Client: A helix-borne tryptophan stands out in the site I want to bind, on a type II toxin-antitoxin VapC family toxin from an Omnitrophica bacterium.

The target: MGIFEMNGYLLDTHIRIWYLYGSDRITEQTKTIMESTSSDCWISPISVREIGVLTMKGKITLESDLRDWVERTLSILPLRIAPLNLEISIRSCEIDLATGDPADHIILATAEVLDLHLITADQALLEQKYVKALF

My starting nanobody: QVQLQESGGGLVQAGGSLRLSCAASGTTFGANVMGWYRQAPGKQREWVAGISSSGRTEYADFVKGRFTISRDNAKNTVFLQMNSLKPEDTAVYYCNRFVLRINDEPAPWGKGTQVTVSS

Predicted starting complex, target first:
Amino acid sequence: MGIFEMNGYLLDTHIRIWYLYGSDRITEQTKTIMESTSSDCWISPISVREIGVLTMKGKITLESDLRDWVERTLSILPLRIAPLNLEISIRSCEIDLATGDPADHIILATAEVLDLHLITADQALLEQKYVKALF
Amino acid sequence: QVQLQESGGGLVQAGGSLRLSCAASGTTFGANVMGWYRQAPGKQREWVAGISSSGRTEYADFVKGRFTISRDNAKNTVFLQMNSLKPEDTAVYYCNRFVLRINDEPAPWGKGTQVTVSS
């Protein structure tokens, strides 16, 4: 176990999806963090938007409409919901990230503004210098 | 391959009880969420109940208070205790390890177990 100055973690969208699905893609380190009682795990509203988009594109299928699905999954696997406020919105435009994906910019800015570690498998997010990122 | 085997179904009178079991092989039951689903003839499969690896549960409104999901991770088994059964609970019941499907990945269903509730 490493030394953590905080136990707050923001989950990338795919981490949430893979964890809910039970995918082998998720690492043992990530499972351990998400299942620890000392971890405070968060998700951005933009990740819910991304799940909706993935559904519209046919990449995933939800077992109910999005509203019911979000309610159920938060009940069974709770996460804190990060705000999407003015500071995060501005900061998302100021950061220099290799990907052009607006959701990644918002997720990174959210982690930075809230002083959270980021859990992600995305290489661009793992390599950036704004927050500690791990997978 | 992941193999899911549902059992415990049968014919029961309204107001009766049944206990369904689901055994998974080919993977550990360390999957983060397991669930029960049901499908009546001519209808879409619908989610019934879910349980996390830590034991948190959630239920569809139409079964709340009547059904209880549980799991035994050591035996790689999930259970559904069904009380106060109604004719509208008649369906084939399935277990699975997801509350969503990733469409480019395998998500096999078992054969299910038939539950028939007579009035």

Consultant: That is target Trp69, numbering each chain sequentially rather than by an antibody scheme. Every structure and binding effect we discuss is computed, not measured.

Client: The first step is V33I+L100H. Binder Val33 in CDR1 touches target Leu77, while Leu100 in CDR3 lies against target Ile17, Leu20, Tyr21, Leu62 and Trp69. Does the pair impair binding?

Consultant: No, predicted binding improves, making this the parent sequence. Ile33 adds target Leu20, Thr73 and Ile76. His100 lies along target Thr61 to Glu63, pairing backbones with Thr61. Either substitution could be responsible.

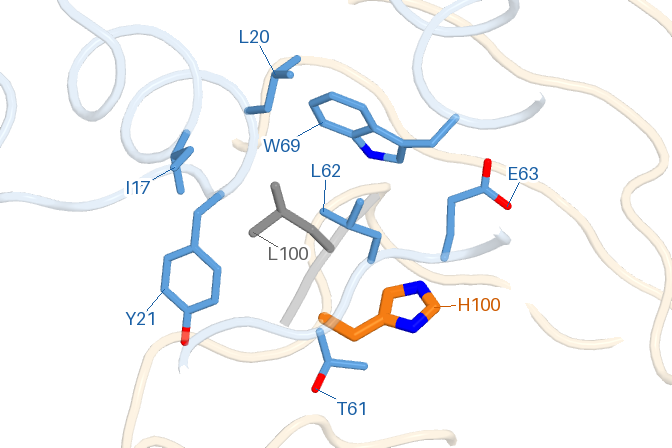
L100H, with the old side chain gray, the new one orange, and target residues including Tyr21, Thr61 and Trp69 blue. Only one of the repeated predictions is pictured each time, with dashes for its possible hydrogen bonds; the discussion ignores those that don't recur across predictions.

Client: Binder Ile51 in CDR2 only grazes target Ile76. Where does I51P land relative to the parent sequence?

Consultant: Far below it in predicted binding. Proline also grazes Ile76, but binder Ile33 loses target Leu20, Thr73 and Ile76. Lacking a backbone NH, proline may distort the supporting strand.

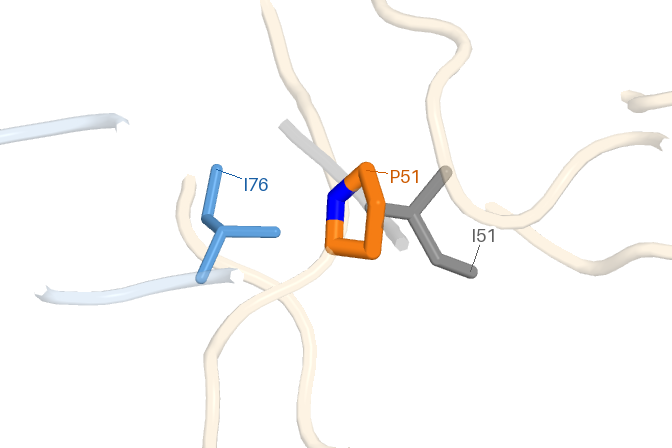
I51P beside target Ile76.

Client: Binder Arg56 in CDR2 hydrogen-bonds to the target's Ser75 backbone and rests on Ile76 and Pro78. Does R56I make the binder less effective?

Consultant: No, it is predicted to be about equally effective, so the parent stays. Isoleucine keeps only the Ile76 contact, suggesting the others add little.

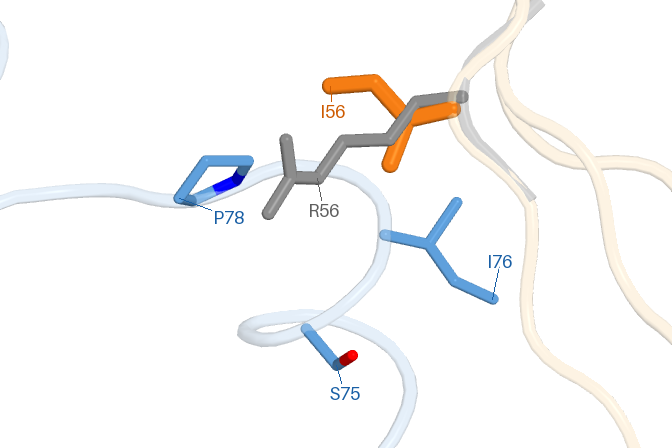
R56I with target Ser75, Ile76 and Pro78.

Client: Binder Arg97 in CDR3 leans on target Tyr21 and hydrogen-bonds to its backbone. Would you keep R97K or drop it?

Consultant: Keep it as the new parent; predicted binding improves. Lysine preserves both interactions. Binder Arg56 and Glu105 gain hydrogen bonds with target Ile76 and Tyr21, respectively, but the contacts offer no clear explanation.

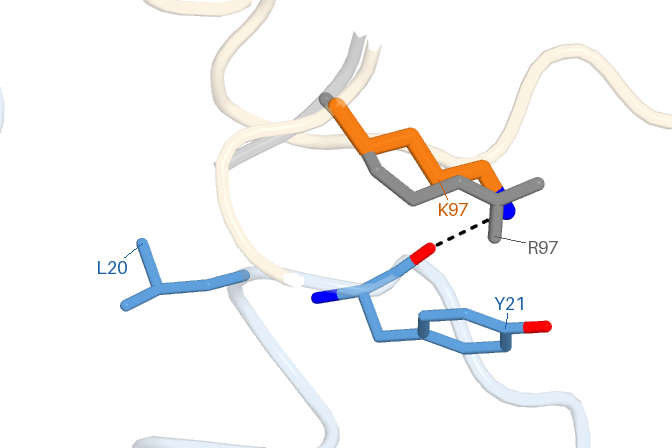
R97K near target Leu20 and Tyr21.

Client: Binder His100 pairs backbones with target Thr61 and touches Thr61, Leu62 and Glu63. Describe the affinity change from H100L.

Consultant: Predicted affinity falls sharply, so histidine stays. Leucine returns to target Ile17, Tyr21, Leu62 and Trp69, the binder shifts, and its Asn32 loses target Tyr19. Burying leucine apparently pulls the loop away from the Thr61 pairing.

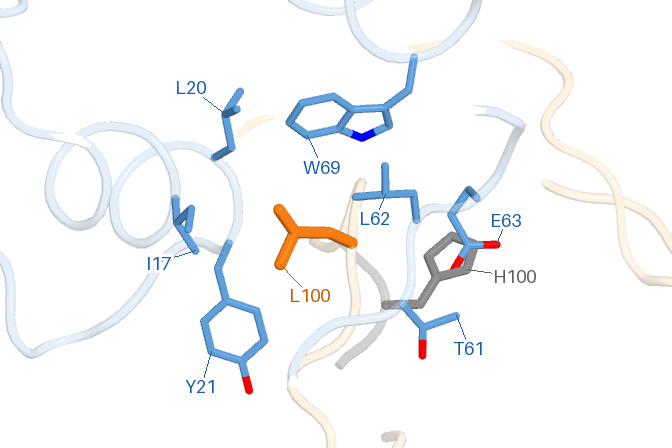
H100L among target Ile17, Tyr21, Thr61, Leu62 and Trp69.

Client: Binder Arg101 in CDR3 hydrogen-bonds to the target's Gly58 backbone and to Thr61, with which it also pairs backbones. Does R101Y impair binding?

Consultant: No, modelled binding improves, and this becomes the parent. Tyrosine settles against target Ile17, Trp18, Tyr21 and Ile60, hydrogen-bonding to Trp18. Binder Val99 also gains target Ile17, Leu20 and Ile60. Covering this hydrophobic patch probably outweighs the lost polar bonds.

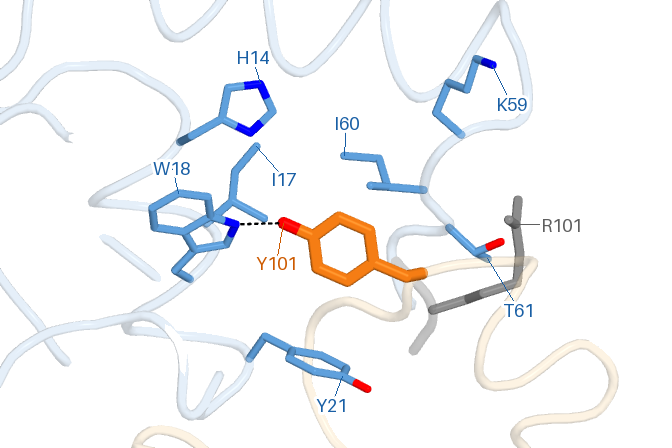
R101Y with target Ile17, Trp18, Tyr21, Ile60 and Thr61.

Client: Binder Phe29 in CDR1 has no lasting target contact, and His100 now just pairs backbones with target Thr61. Where does F29I+H100L land?

Consultant: Far below the parent in the predictions. Ile29 finds no stable partner. Leu100 again reaches target Ile17, Tyr21, Leu62 and Trp69, while binder Asn32 loses target Tyr19 and Leu20. This resembles H100L alone, leaving F29I's effect unknown.

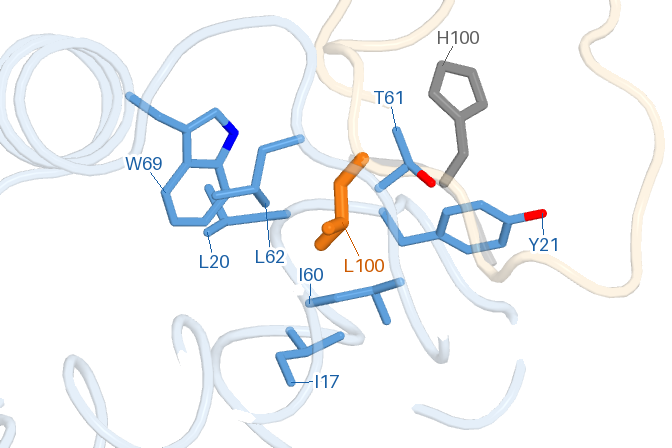
H100L beside target Ile17, Tyr21, Leu62 and Trp69.

Client: In the binder's CDR3, Val99 nestles among target Ile17, Leu20, Tyr21, Ile60 and Leu62, while Asn103 makes no consistent contact. Does V99G+N103E render the binder less effective?

Consultant: Yes, much less, by prediction. Gly99 offers only a backbone hydrogen bond to target Glu63, and Glu103 forms a salt bridge with target Arg25. Losing valine's hydrophobic packing is a plausible cause, though neither substitution appears alone.

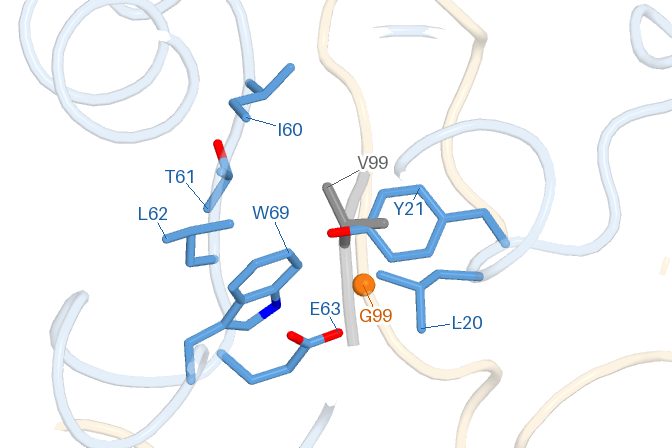
V99G with target Leu20, Tyr21, Ile60, Leu62 and Glu63.

Client: Binder Ile33 touches target Leu20, Thr73, Ile76 and Leu77. Would you keep I33V or drop it?

Consultant: Drop it; predicted binding suffers. Valine misses Thr73, and binder Asn32 loses its backbone pairing with target Leu20. Isoleucine's extra carbon seems to fill this space better.

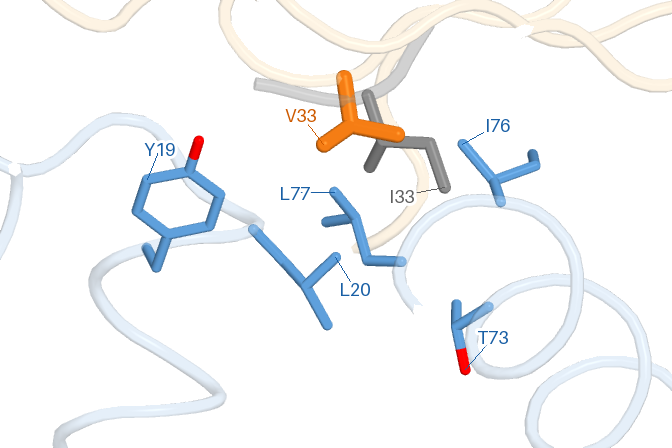
I33V with target Leu20, Thr73, Ile76 and Leu77.

Client: Binder Tyr101 contacts target Ile17, Trp18, Tyr21 and Ile60, and hydrogen-bonds to Trp18. How does Y101F change affinity?

Consultant: Predicted affinity holds roughly steady, and the parent retains tyrosine. Phenylalanine keeps the packing without the hydrogen bond, so the ring probably matters more than the hydroxyl.

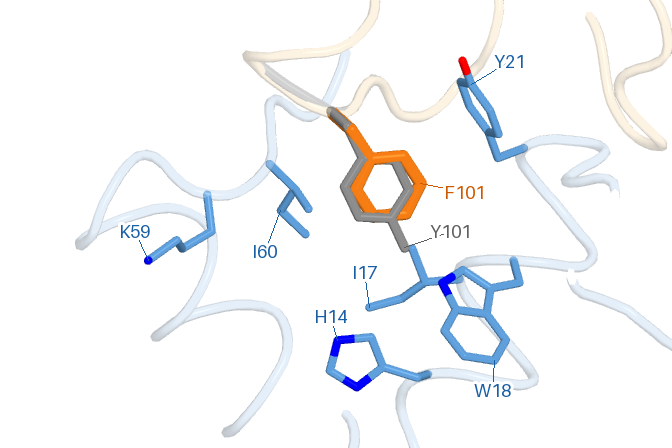
Y101F against target Ile17, Trp18, Tyr21 and Ile60.

Client: Binder Asn32 in CDR1 rests on target Tyr19, hydrogen-bonds to its backbone, and pairs backbones with target Leu20. Does N32M impair binding?

Consultant: Yes, predicted binding is badly impaired. Methionine merely brushes target Tyr21 and Gly22, and binder Ile33 loses target Thr73 and Ile76. Asparagine's compact amide likely anchors CDR1 in a way methionine cannot.

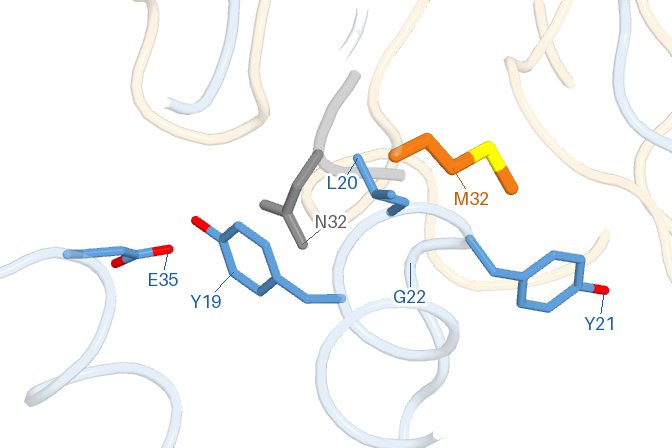
N32M near target Tyr19, Leu20, Tyr21 and Gly22.

Client: Binder Gly50 in CDR2 skims target Ile76, and Tyr101 covers the target patch around Trp18. Where does G50V+Y101L land?

Consultant: Its computed binding is far below the parent's. Val50 meets Ile76, but Leu101 reaches only target Tyr21, and binder Val99 loses target Ile17 and Ile60. Leucine may cover the patch too poorly, although Val50 could also contribute.

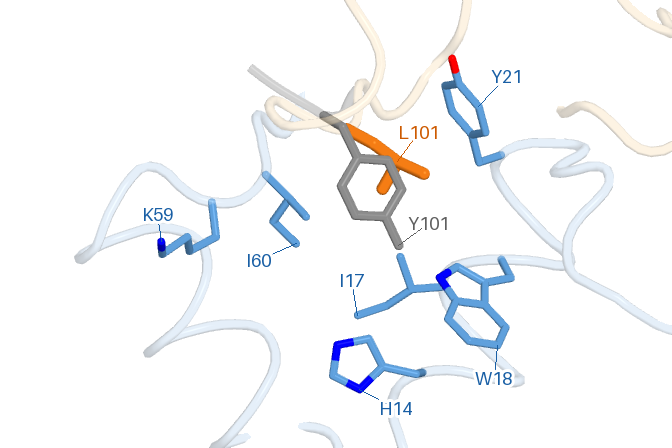
Y101L with target Ile17, Trp18, Tyr21 and Ile60.

Client: Does N32Y, replacing the asparagine bonded to target Tyr19 and Leu20, make the binder less effective?

Consultant: Yes, the model makes it much less effective. Tyrosine touches only target Gly22, forfeiting both hydrogen bonds. Like methionine, it seems too large for this anchoring role.

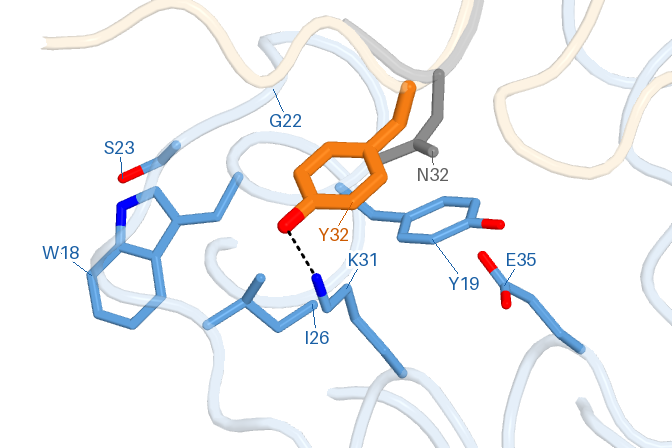
N32Y near target Tyr19 and Gly22.

Client: Binder Phe98 in CDR3 contacts target Glu63, Trp69, Arg72 and Thr73, with its backbone hydrogen-bonded to Glu63 and Trp69. Tyr101 sits on the Trp18 patch. Would you keep F98Y+Y101L?

Consultant: Drop it; predicted binding suffers greatly. Tyr98 retains everything except Arg72, whereas Leu101 again touches only target Tyr21. Both Y101L variants fare badly, which points to the missing ring without clearing F98Y.

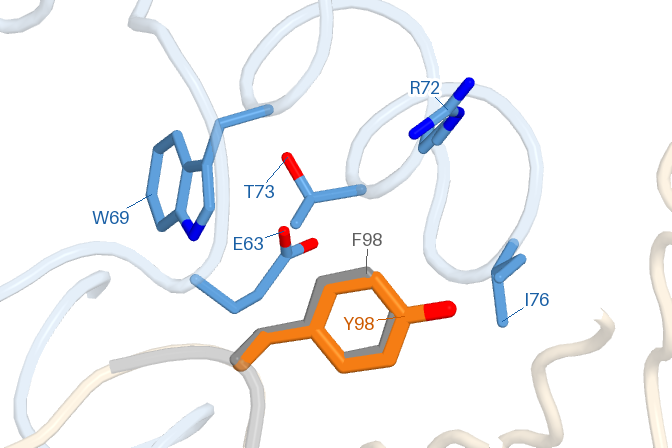
F98Y with target Glu63, Trp69, Arg72 and Thr73.

Client: Binder His100 holds its backbone pairing with target Thr61. Describe the affinity change from H100R.

Consultant: Predicted affinity falls. Arginine keeps the pairing and touches target Thr61 and Glu63, but binder Val99 loses target Leu20, Ile60 and Leu62. The longer side chain may unseat its neighbor.

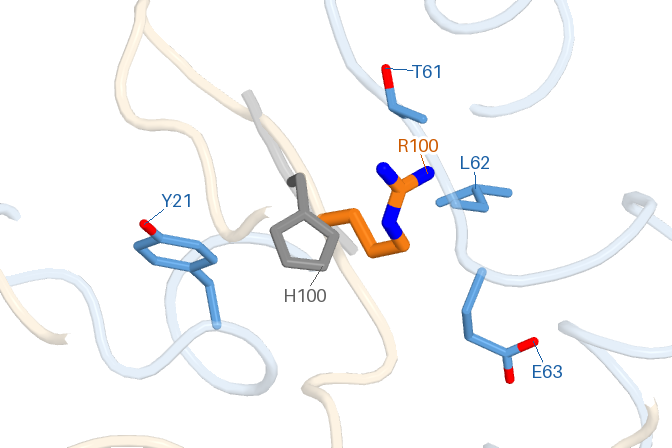
H100R beside target Thr61, Leu62 and Glu63.

Client: Which design comes out best overall?

Consultant: The one carrying V33I+R97K+L100H+R101Y. It is predicted to bind far better than the start, with a confidently modelled interface.

Its sequence: QVQLQESGGGLVQAGGSLRLSCAASGTTFGANIMGWYRQAPGKQREWVAGISSSGRTEYADFVKGRFTISRDNAKNTVFLQMNSLKPEDTAVYYCNKFVHYINDEPAPWGKGTQVTVSS

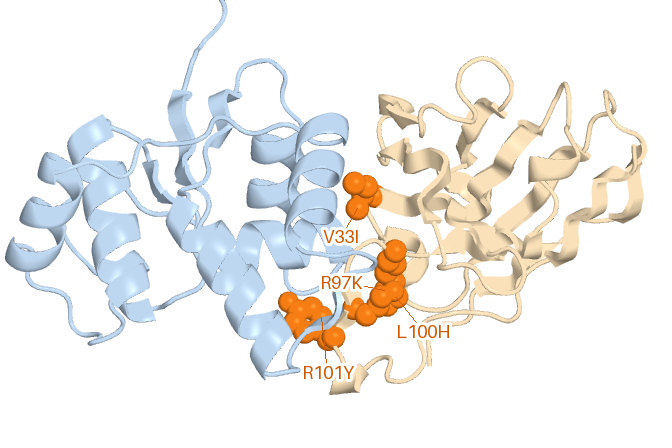
The whole final complex, target pale blue and binder pale orange, with side chains that differ from the start as orange spheres.

Client: What does this target want from a binder?

Consultant: The predictions favor a CDR3 that covers the target's hydrophobic patch around Ile17, Trp18, Tyr21 and Ile60, with valine at binder position 99 and an aromatic ring, tyrosine or phenylalanine, at 101. Between them, histidine suits position 100, pairing backbones with target Thr61. Lysine is preferred to arginine at 97, and binder Phe98 lies against target Trp69. In CDR1, they favor a small hydrogen-bonding asparagine at 32 and a space-filling isoleucine at 33. Position 56 accepts arginine or isoleucine.

They argue against bulky residues at 32, proline at 51, and leucine or arginine at 100. Glycine at 99 and leucine at 101 also look unfavorable, though each appears only alongside another substitution.